# Antibody Fv variants against a Dehalococcoides iron-sulfur cluster-binding protein

The antibody Fv covers a patch of a Dehalococcoides iron-sulfur cluster-binding protein in which a short helix exposes a valine and an alanine. An aspartate and a glutamate precede this nonpolar pair, and a proline-containing loop follows it.

Target sequence: MQSNNQTPAPRHNPGDFIPVINTSKCEGDGECTVACPNGVFEIYKLSAEEKSQLPFFARLKVSAHGSKQARLVHPERCEGCGTCVSACHEKAIKLKRTQNSG

Starting Fv: VH: QVQLQQSGPRLVRPSQTLSLTCAISGDSLKARFVQWSWIRQSPSRGLEWLGRTLVGYGQFDDYAVSVKSRITVNPDTSRNQFTLQLNSVTPEDTALYYCARLYKKRGGPGFFFDYWGQGTLVTVSS VL: QSALTQPASVSGSPGQSITISCTGTSSDVGYYDYVSWYQQHPDKAPKVLLYEVSKRPSGVSSRFSGSKSGNTASLTISGLQAEDQADYHCSSEDDNRQFVFGGGTKLTVL

The predicted pose of the binder on its target:
Amino acid sequence: MQSNNQTPAPRHNPGDFIPVINTSKCEGDGECTVACPNGVFEIYKLSAEEKSQLPFFARLKVSAHGSKQARLVHPERCEGCGTCVSACHEKAIKLKRTQNSG
Amino acid sequence: QVQLQQSGPRLVRPSQTLSLTCAISGDSLKARFVQWSWIRQSPSRGLEWLGRTLVGYGQFDDYAVSVKSRITVNPDTSRNQFTLQLNSVTPEDTALYYCARLYKKRGGPGFFFDYWGQGTLVTVSS
Amino acid sequence: QSALTQPASVSGSPGQSITISCTGTSSDVGYYDYVSWYQQHPDKAPKVLLYEVSKRPSGVSSRFSGSKSGNTASLTISGLQAEDQADYHCSSEDDNRQFVFGGGTKLTVL
């Protein structure tokens, strides 16, 4: 199915891992949306209401970079390859192994 | 400036493999915020996206459902180019083929095709 | 196959404004704001005019504007000029990472 002349990224069953985004570190650059083969992420702009609900220092950082954040739009498609972790310049993303209770 | 230069044969016989090359200048295959794509154009189907490859963060390929069983897009970082291979062609694969850069502006939510090759008309016939 | 519907042709006179529609579904045009528009002159590769519905890349005239409502995106060209005579294509990324194009619209400037 997948074909290339380089080693493919590791793939796990969808659902075994989920990305977790650290809102305090995320600057909304979008490299995760470029790097993810399965469309797990999108970049969106926080509303004034959403910003008001953040901790103080997170709110300052978010406003400083245009109020943009990554969010998960299709976490069920994550195959655990880790490309988003390595692509994120701000190191805002980790992969966590899921549990059946979440 | 980014330029995409295409090359490859213009006539391919049915059941053979169509192969095209896209050479990149002014940018790198491994550049951030980009992916590399093939698109074709015919009078009956208009523009049709075929597939893409990503090289800068790890590698993946993604293909249009209609050709997924027959297509391969291969990056070659040492020559700064990428190829299209489409197996088992029929006359319905006759089209004008383009390579294009998929770009996502920093902080933006969506991709668009911002640089295109010059196009290669490929005819599939006996 | 094209998944997005555009009129086959539109026409206008110099100085007028025209609008080209691009209708898809809730799974593509209606799902994200990832609609792009491309201008294609005869024997030339397409050139991007708009991305993310209404944003213009550097160097694209402000005469080109875009909008979206529901499953329909629109390209508006104001102050028509002879060089606007071309084919226009819309494109959207769908909810399954596929790119779909409209069938194209031939604009004639009379």
């Amino acid at each position: 199915m997948q074909s290339n002349n380089q080693t493919p990224a590791p793939r796990h069953n969808p659902g075994d891992f989920i990305p977790v985004i650290n809102t305090s570190k995320c600057e909304g650059d979008g490299e995760c949306t470029v790097a993810c083969p399965n469309g797990v992420f999108e970049i969106y702009k926080l509303s004034a209401e959403e910003k008001s609900q953040l901790p103080f220092f997170a709110r300052l950082k978010v406003s400083a970079h245009g109020s943009k954040q990554a969010r998960l739009v299709h976490p069920e498609r994550c195959e655990g390859c880790g490309t988003c972790v390595s692509a994120c310049h701000e190191k805002a993303i980790k992969l966590k192994r899921t549990q059946n209770s979440g | 400036q980014v330029q995409l230069q295409q090359s490859g044969p213009r006539l391919v016989r049915p059941s053979q493999t169509l192969s095209l090359t896209c050479a990149i200048s002014g940018d790198s295959l491994k550049a951030r915020f980009v992916q590399w794509s093939w698109i074709r154009q015919s009078p009956s189907r208009g523009l049709e996206w075929l597939g893409r490859t990503l090289v800068g963060y790890g590698q993946f390929d993604d293909y249009a459902v209609s050709v997924k069983s027959r297509i391969t897009v291969n990056p070659d970082t040492s020559r700064n180019q990428f190829t299209l291979q489409l197996n088992s062609v029929t006359p319905e694969d006759t089209a004008l083929y383009y390579c294009a850069r998929l770009y996502k502006k920093r902080g933006g939510p969506g991709f668009f095709f911002d640089y295109w090759g010059q196009g290669t008309l490929v005819t599939v016939s006996s | 196959q094209s998944a997005l519907t555009q009129p086959a042709s539109v026409s206008g006179s110099p100085g007028q404004s025209i609008t080209i529609s691009c209708t898809g579904t809730s799974s593509d045009v209606g799902y994200y704001d990832y609609v792009s528009w491309y201008q294609q002159h005869p024997d030339k590769a397409p050139k991007v005019l708009l991305y993310e519905v209404s944003k213009r890349p550097s160097g694209v005239s402000s005469r080109f504007s875009g909008s979206k409502s529901g499953n329909t995106a629109s390209l508006t060209i104001s102050g028509l000029q002879a060089e606007d005579q071309a084919d226009y294509h819309c494109s959207s990324e769908d909810d399954n990472r596929q790119f779909v194009f409209g069938g194209g619209t031939k604009l004639t400037v009379l």

All structures and effects on binding are computed, not measured, and may be mistaken. Numbering is sequential along each chain and follows no antibody scheme. Fv residues are labelled heavy or light. Each design is compared with the template, the best sequence up to that point, beginning with the starting Fv.

## 1. Heavy F60W

Heavy F60W, in CDR-H2, is predicted to improve binding and becomes part of the template. Phenylalanine rests against target Cys36 and Pro37. Tryptophan keeps both contacts, extends over Ala35 and hydrogen bonds to its backbone. The larger ring and its NH donor probably explain the gain, which comes despite a lost hydrogen bond between the light Asp95 backbone and target Arg77.

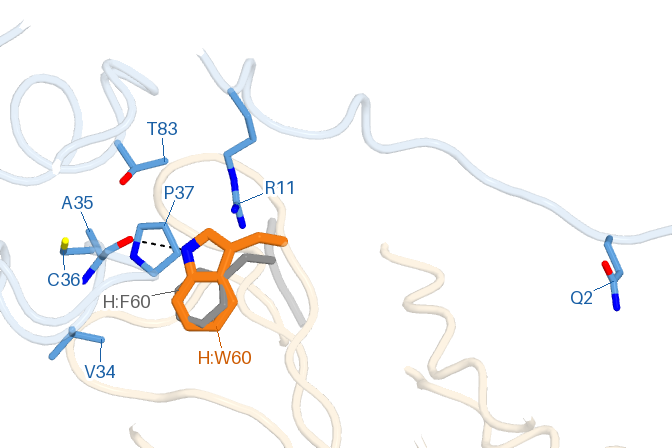
Heavy F60W near target Ala35, Cys36 and Pro37, with the old side chain gray, the new one orange and target residues blue. Here and below, any dashes link polar atoms that lie close in one sampled model; the text counts only contacts that most of the models share.

## 2. Heavy W60F/light R97Y

Heavy W60F/light R97Y ranks far lower. It removes the tryptophan's bond to target Ala35 and replaces a CDR-L3 arginine that hydrogen bonds to the backbone of target Cys36 and Pro37. The complex cannot be modelled reliably, so the new contacts are unknown.

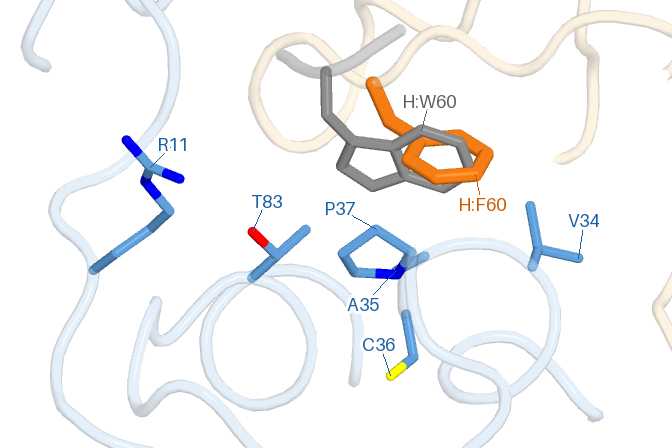
Heavy W60F beside target Ala35, Cys36 and Pro37.

## 3. Heavy Y57N

Heavy Y57N, in CDR-H2, is strongly disfavored by the calculation. The template's tyrosine hydrogen bonds to target Glu31 and lies across Glu31, Val34, Ala35 and Ala87. A short, polar asparagine presumably cannot cover this surface, although there is no dependable model of the variant complex to confirm it.

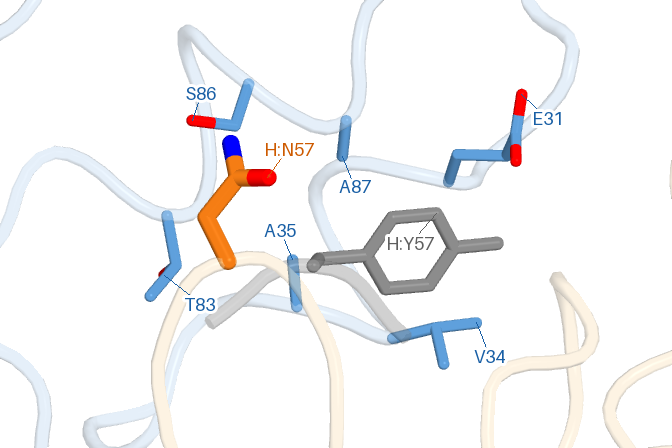
Heavy Y57N, overlaid on the template's pose, with target Glu31, Val34, Ala35 and Ala87.

## 4. Heavy Q59N/light R97Y

Heavy Q59N/light R97Y is expected to reduce affinity greatly. In CDR-H2, asparagine keeps the glutamine's contacts with target Gln6 and Ala9 and adds a hydrogen bond to the Asn5 backbone. Light Tyr97 bonds to the backbone of target Thr33 and Cys36, giving up the arginine's bond to Pro37 and its contact with Asn38. These modest exchanges do not explain so large a drop.

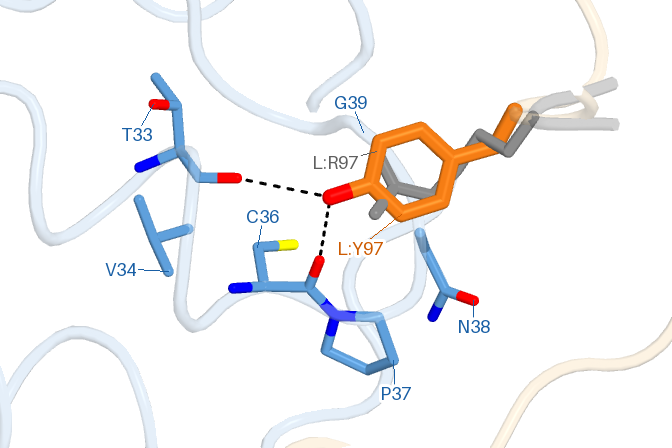
Light R97Y with target Thr33 and the segment from Cys36 to Gly39.

## 5. Heavy Y57A

Heavy Y57A ranks lower than the template. Alanine touches only target Ser86 and Ala87, forfeiting the tyrosine's hydrogen bond to Glu31 and its cover of Val34 and Ala35. Both replacements tried here suggest that a large ring is useful, though alanine costs less than asparagine, perhaps because it brings no polar group to a largely nonpolar site.

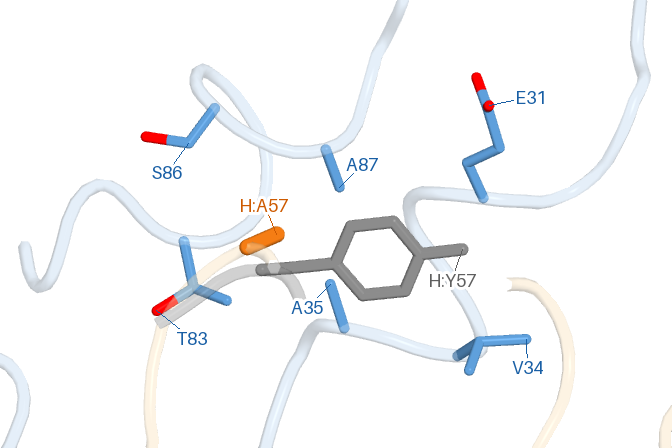
Heavy Y57A among target Glu31, Val34, Ala35, Ser86 and Ala87.

## 6. Light R97Y

On its own, light R97Y is predicted to impair binding. Both side chains lie against target Pro37, Asn38 and Gly39, but the hydrogen bonds move from the backbone of Cys36 and Pro37 to that of Thr33 and Cys36. Flexible arginine, with several donors, may suit this loop's carbonyls better. The steeper drops in designs 2 and 4 suggest that their heavy mutations add a penalty in this background.

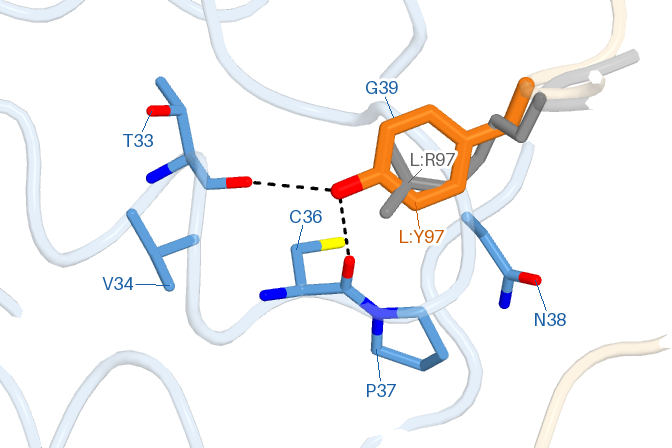
Light R97Y alongside target Thr33, Cys36, Pro37, Asn38 and Gly39.

## 7. Heavy L54Y/light Y32R

Heavy L54Y/light Y32R is expected to enhance affinity, and both mutations are carried forward. In CDR-H2, tyrosine covers target Val34 and Ala35 as leucine does. In CDR-L1, arginine replaces a tyrosine that has no consistent partner and forms a salt bridge with target Glu42. This charge pair is a plausible contributor, but neither mutation is tested alone. Heavy Tyr57 trades target Val34 for Ser86 and loses its bond to Glu31, so that bond appears dispensable.

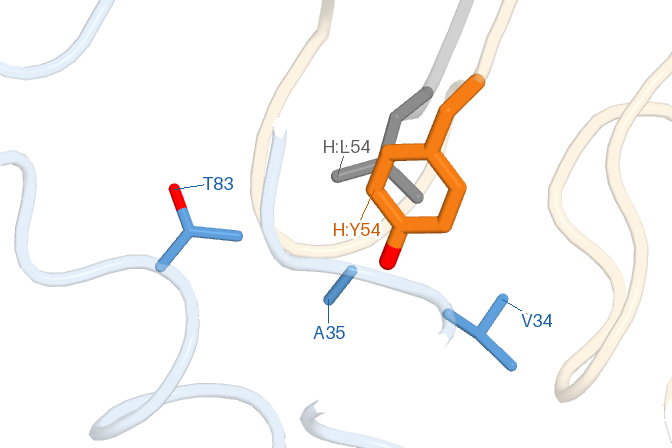
Heavy L54Y with target Val34, Ala35 and Thr83.

## 8. Heavy K30Q

Heavy K30Q, in CDR-H1, ranks about level with the template and is not retained. Lysine only grazes target Ser3, and glutamine brushes Ser3, Asn4 and Asn5 just as lightly. Such glancing contact with the target's N-terminus probably contributes little.

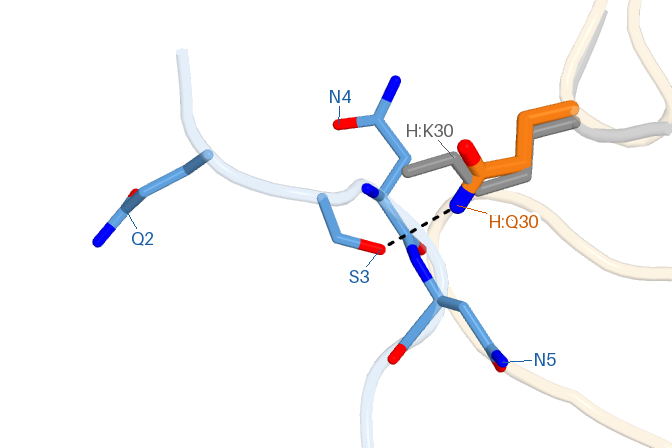
Heavy K30Q near target Gln2, Ser3, Asn4 and Asn5.

## 9. Heavy R32T/K104N

The calculation strongly disfavors heavy R32T/K104N. Heavy Arg32, in CDR-H1, lies against target Glu31 and His89, forming a salt bridge with the first and a hydrogen bond with the second; threonine scarcely reaches Glu31. In CDR-H3, asparagine keeps the lysine's contact with target Val34 but not its hydrogen bond to Thr33. Both shortened side chains lose polar partners, and their shares of the penalty cannot be separated.

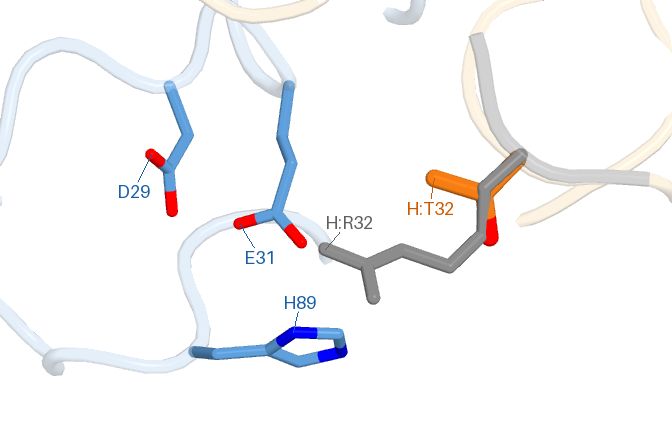
Heavy R32T with target Asp29, Glu31 and His89.

## 10. Heavy R32G/Y54W

Heavy R32G/Y54W ranks lower. Glycine gives up all the arginine's interactions with target Glu31 and His89. Tryptophan keeps the tyrosine's contacts with target Val34 and Ala35 and adds Thr83, while the Fv shifts on the target. The lost salt bridge may outweigh any extra packing, but the tryptophan's own effect is unresolved.

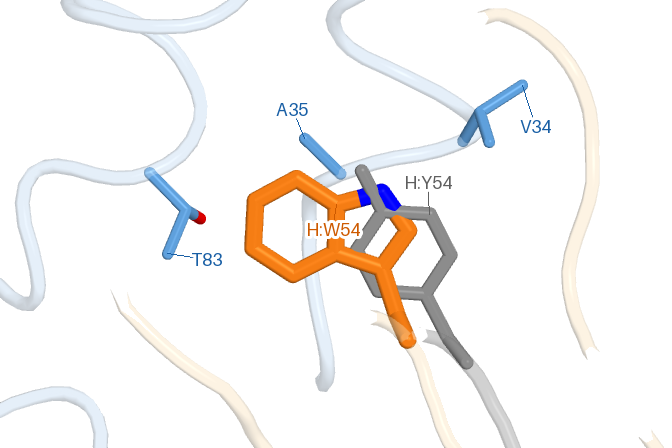
Heavy Y54W beside target Val34, Ala35 and Thr83.

## 11. Heavy Q35K/W60F

Heavy Q35K/W60F is expected to reduce affinity. Heavy Gln35, in CDR-H1, hydrogen bonds to the backbone of target Val34, which lysine hardly contacts. Phenylalanine preserves the tryptophan's packing but cannot bond to the target Ala35 backbone. The Fv also moves, separating heavy Arg32 from target His89. Losing two neighboring backbone bonds plausibly leaves it less well positioned on the helix.

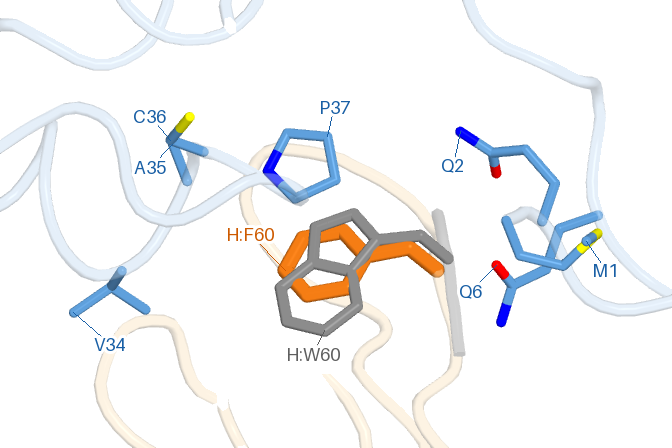
Heavy W60F with target Val34 through Pro37 and N-terminal residues Met1, Gln2 and Gln6.

## 12. Heavy R32W/F111G

Heavy R32W/F111G is predicted to impair binding severely. It removes the charge paired with target Glu31 and the CDR-H3 ring that rests on target Val34. Glycine may also make the loop more flexible. No trustworthy arrangement of the complex emerges, so these explanations rest on the template alone.

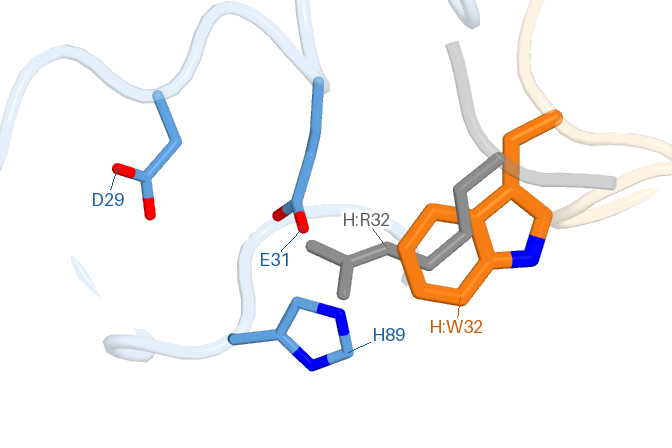
Heavy R32W near target Asp29, Glu31 and His89.

## 13. Heavy K30N/F33K

Heavy K30N/F33K is disfavored by the calculation. Heavy position 30 remains peripheral, skimming target Gln2 instead of Ser3. Heavy Phe33 lies against target Asp29 and Glu31, whereas lysine leaves Asp29 and forms a salt bridge with Glu31. Meanwhile, heavy Arg32 loses its own bridge to Glu31 and its bond to His89. The added cation appears to compete with its neighbor for one carboxylate.

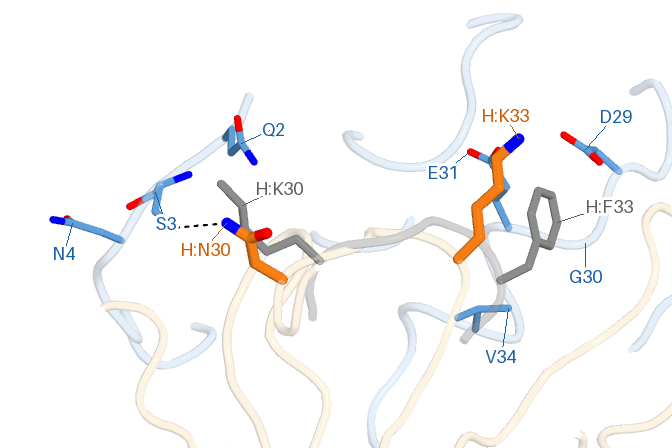
Heavy K30N/F33K with target Gln2, Ser3, Asp29 and Glu31.

## 14. Heavy K30A

Heavy K30A leaves predicted affinity essentially unchanged, and the template stands. The lysine's marginal contact with target Ser3 gives way to an equally faint one with Gln2. Together with design 8, this suggests that neither charge nor length matters much here.

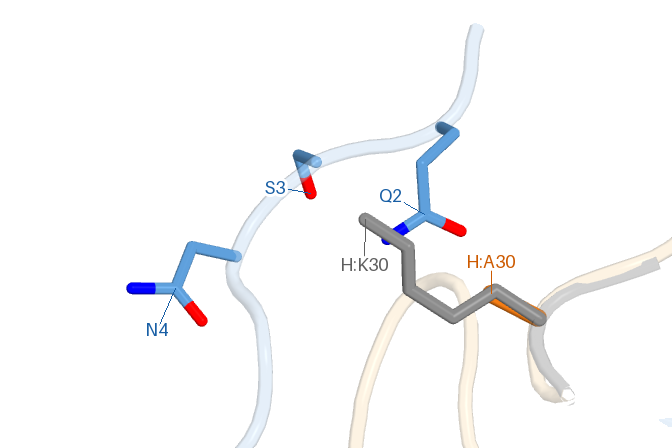
Heavy K30A beside target Gln2, Ser3 and Asn4.

## 15. Heavy W60F/R106K

Heavy W60F/R106K ranks about the same as the template and is not adopted. Phenylalanine again keeps the packing from target Ala35 to Pro37 without the backbone hydrogen bond. In CDR-H3, lysine settles against target Asp29, which the template's arginine only brushes. A loss and a gain may cancel, or both effects may be small in this background.

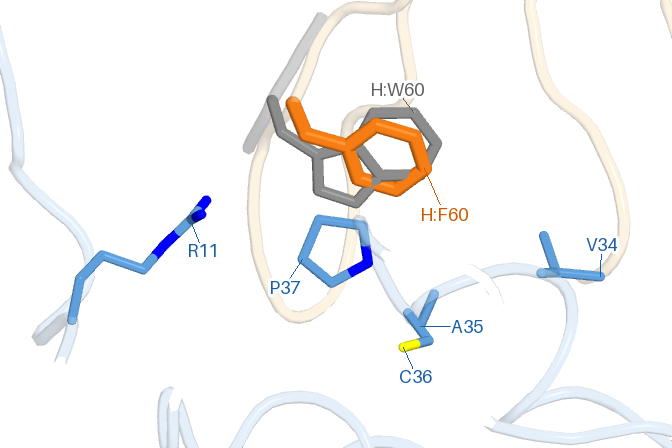
Heavy W60F near target Arg11, Ala35, Cys36 and Pro37.

## 16. Heavy R106K/P109T

Heavy R106K/P109T is favored by the calculation and becomes the template. Lysine again makes fuller contact with target Asp29 than arginine does. Threonine reaches Ile43, in a target strand, whereas proline has no lasting contact. Removing proline may also let CDR-H3 adjust its backbone. Because design 15 also alters heavy position 60, it does not isolate either mutation, and the credit belongs to the pair.

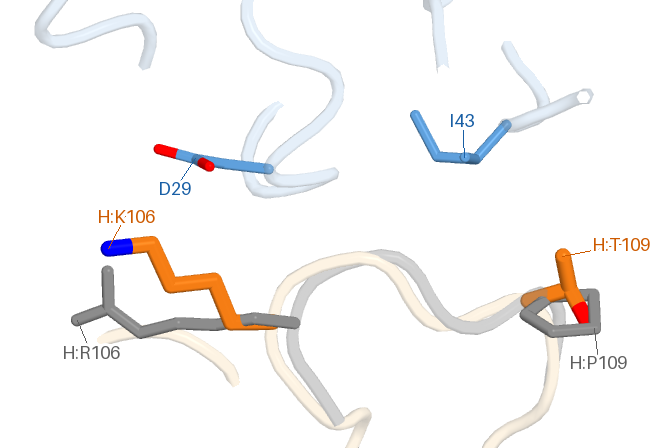
Heavy R106K/P109T with target Asp29 and Ile43.

## 17. Heavy F112Y

Heavy F112Y is predicted to have no appreciable effect on binding and is not kept. Neither ring at this CDR-H3 position consistently touches the target, so the added hydroxyl presumably has nothing there to engage.

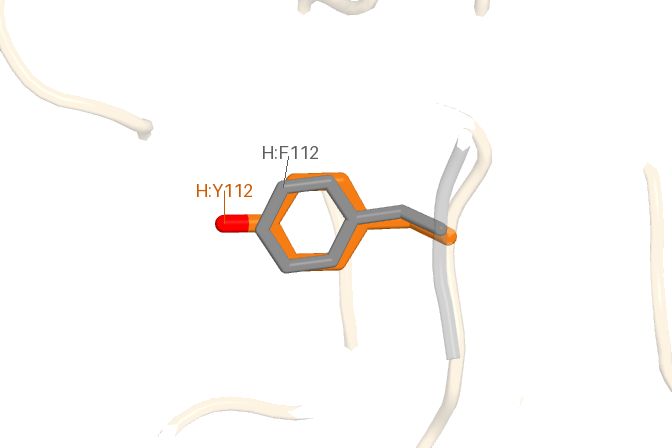
Heavy F112Y, with no target residue close enough to be drawn.

## 18. Heavy R32Q

Heavy R32Q ranks lower. Glutamine still lies against target Glu31, but loses the salt bridge and both the packing and the hydrogen bond with His89. New contacts to Glu31 from heavy Phe33 and Tyr57 evidently do not compensate. This single mutation supports the inference that the arginine's charge and reach matter.

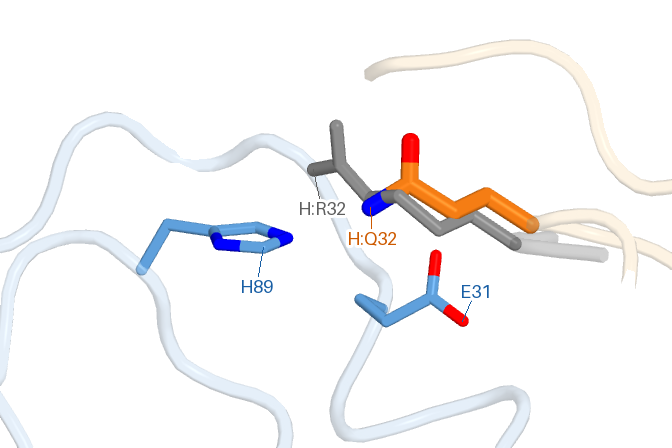
Heavy R32Q with target Glu31 and His89.

## The highest-ranked design

Design 16 is the best overall and ranks far higher than the starting Fv, with a confidently predicted interface. It carries heavy L54Y/F60W/R106K/P109T and light Y32R.

Final Fv: VH: QVQLQQSGPRLVRPSQTLSLTCAISGDSLKARFVQWSWIRQSPSRGLEWLGRTYVGYGQWDDYAVSVKSRITVNPDTSRNQFTLQLNSVTPEDTALYYCARLYKKKGGTGFFFDYWGQGTLVTVSS VL: QSALTQPASVSGSPGQSITISCTGTSSDVGYRDYVSWYQQHPDKAPKVLLYEVSKRPSGVSSRFSGSKSGNTASLTISGLQAEDQADYHCSSEDDNRQFVFGGGTKLTVL

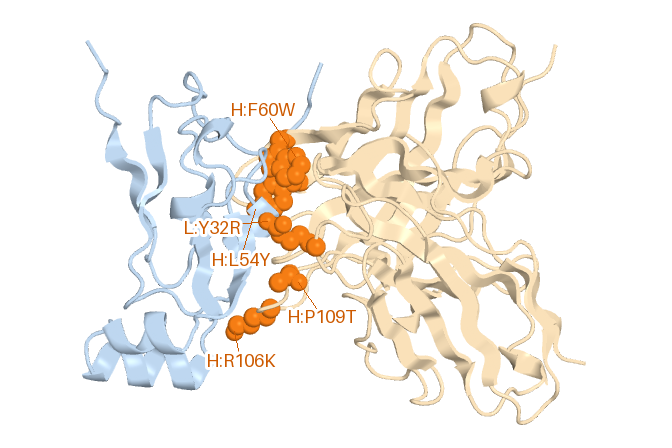
The whole final complex, with the target pale blue, the Fv pale orange and side chains that differ from the start as orange spheres.

## What the predictions favor on this surface

The predictions favor aromatic cover over target Val34, Ala35 and Pro37, supplied by heavy Tyr54, Trp60 and Phe111, with heavy Tyr57 on nearby Ser86 and Ala87. They also favor hydrogen-bond donors facing the exposed target backbone: heavy Gln35 to Val34, heavy Trp60 to Ala35 and light Arg97 to Pro37.

Around this center, the preferred design gives each contacted acidic residue its own long, basic partner. Heavy Arg32 bridges to target Glu31 and bonds to His89, light Arg32 bridges to Glu42, and heavy Lys106 rests against Asp29. Heavy Lys104 bonds to target Thr33, and heavy Thr109 touches Ile43. Single mutations support heavy Arg32, Tyr57 and Trp60 and light Arg97; evidence for the others comes from combinations.

The calculation argues against shrinking heavy Tyr57, neutralizing heavy Arg32 or replacing light Arg97 with tyrosine, and, less directly, against placing a second cation at target Glu31. Heavy positions 30 and 112 tolerate the substitutions tried but offer no predicted gain.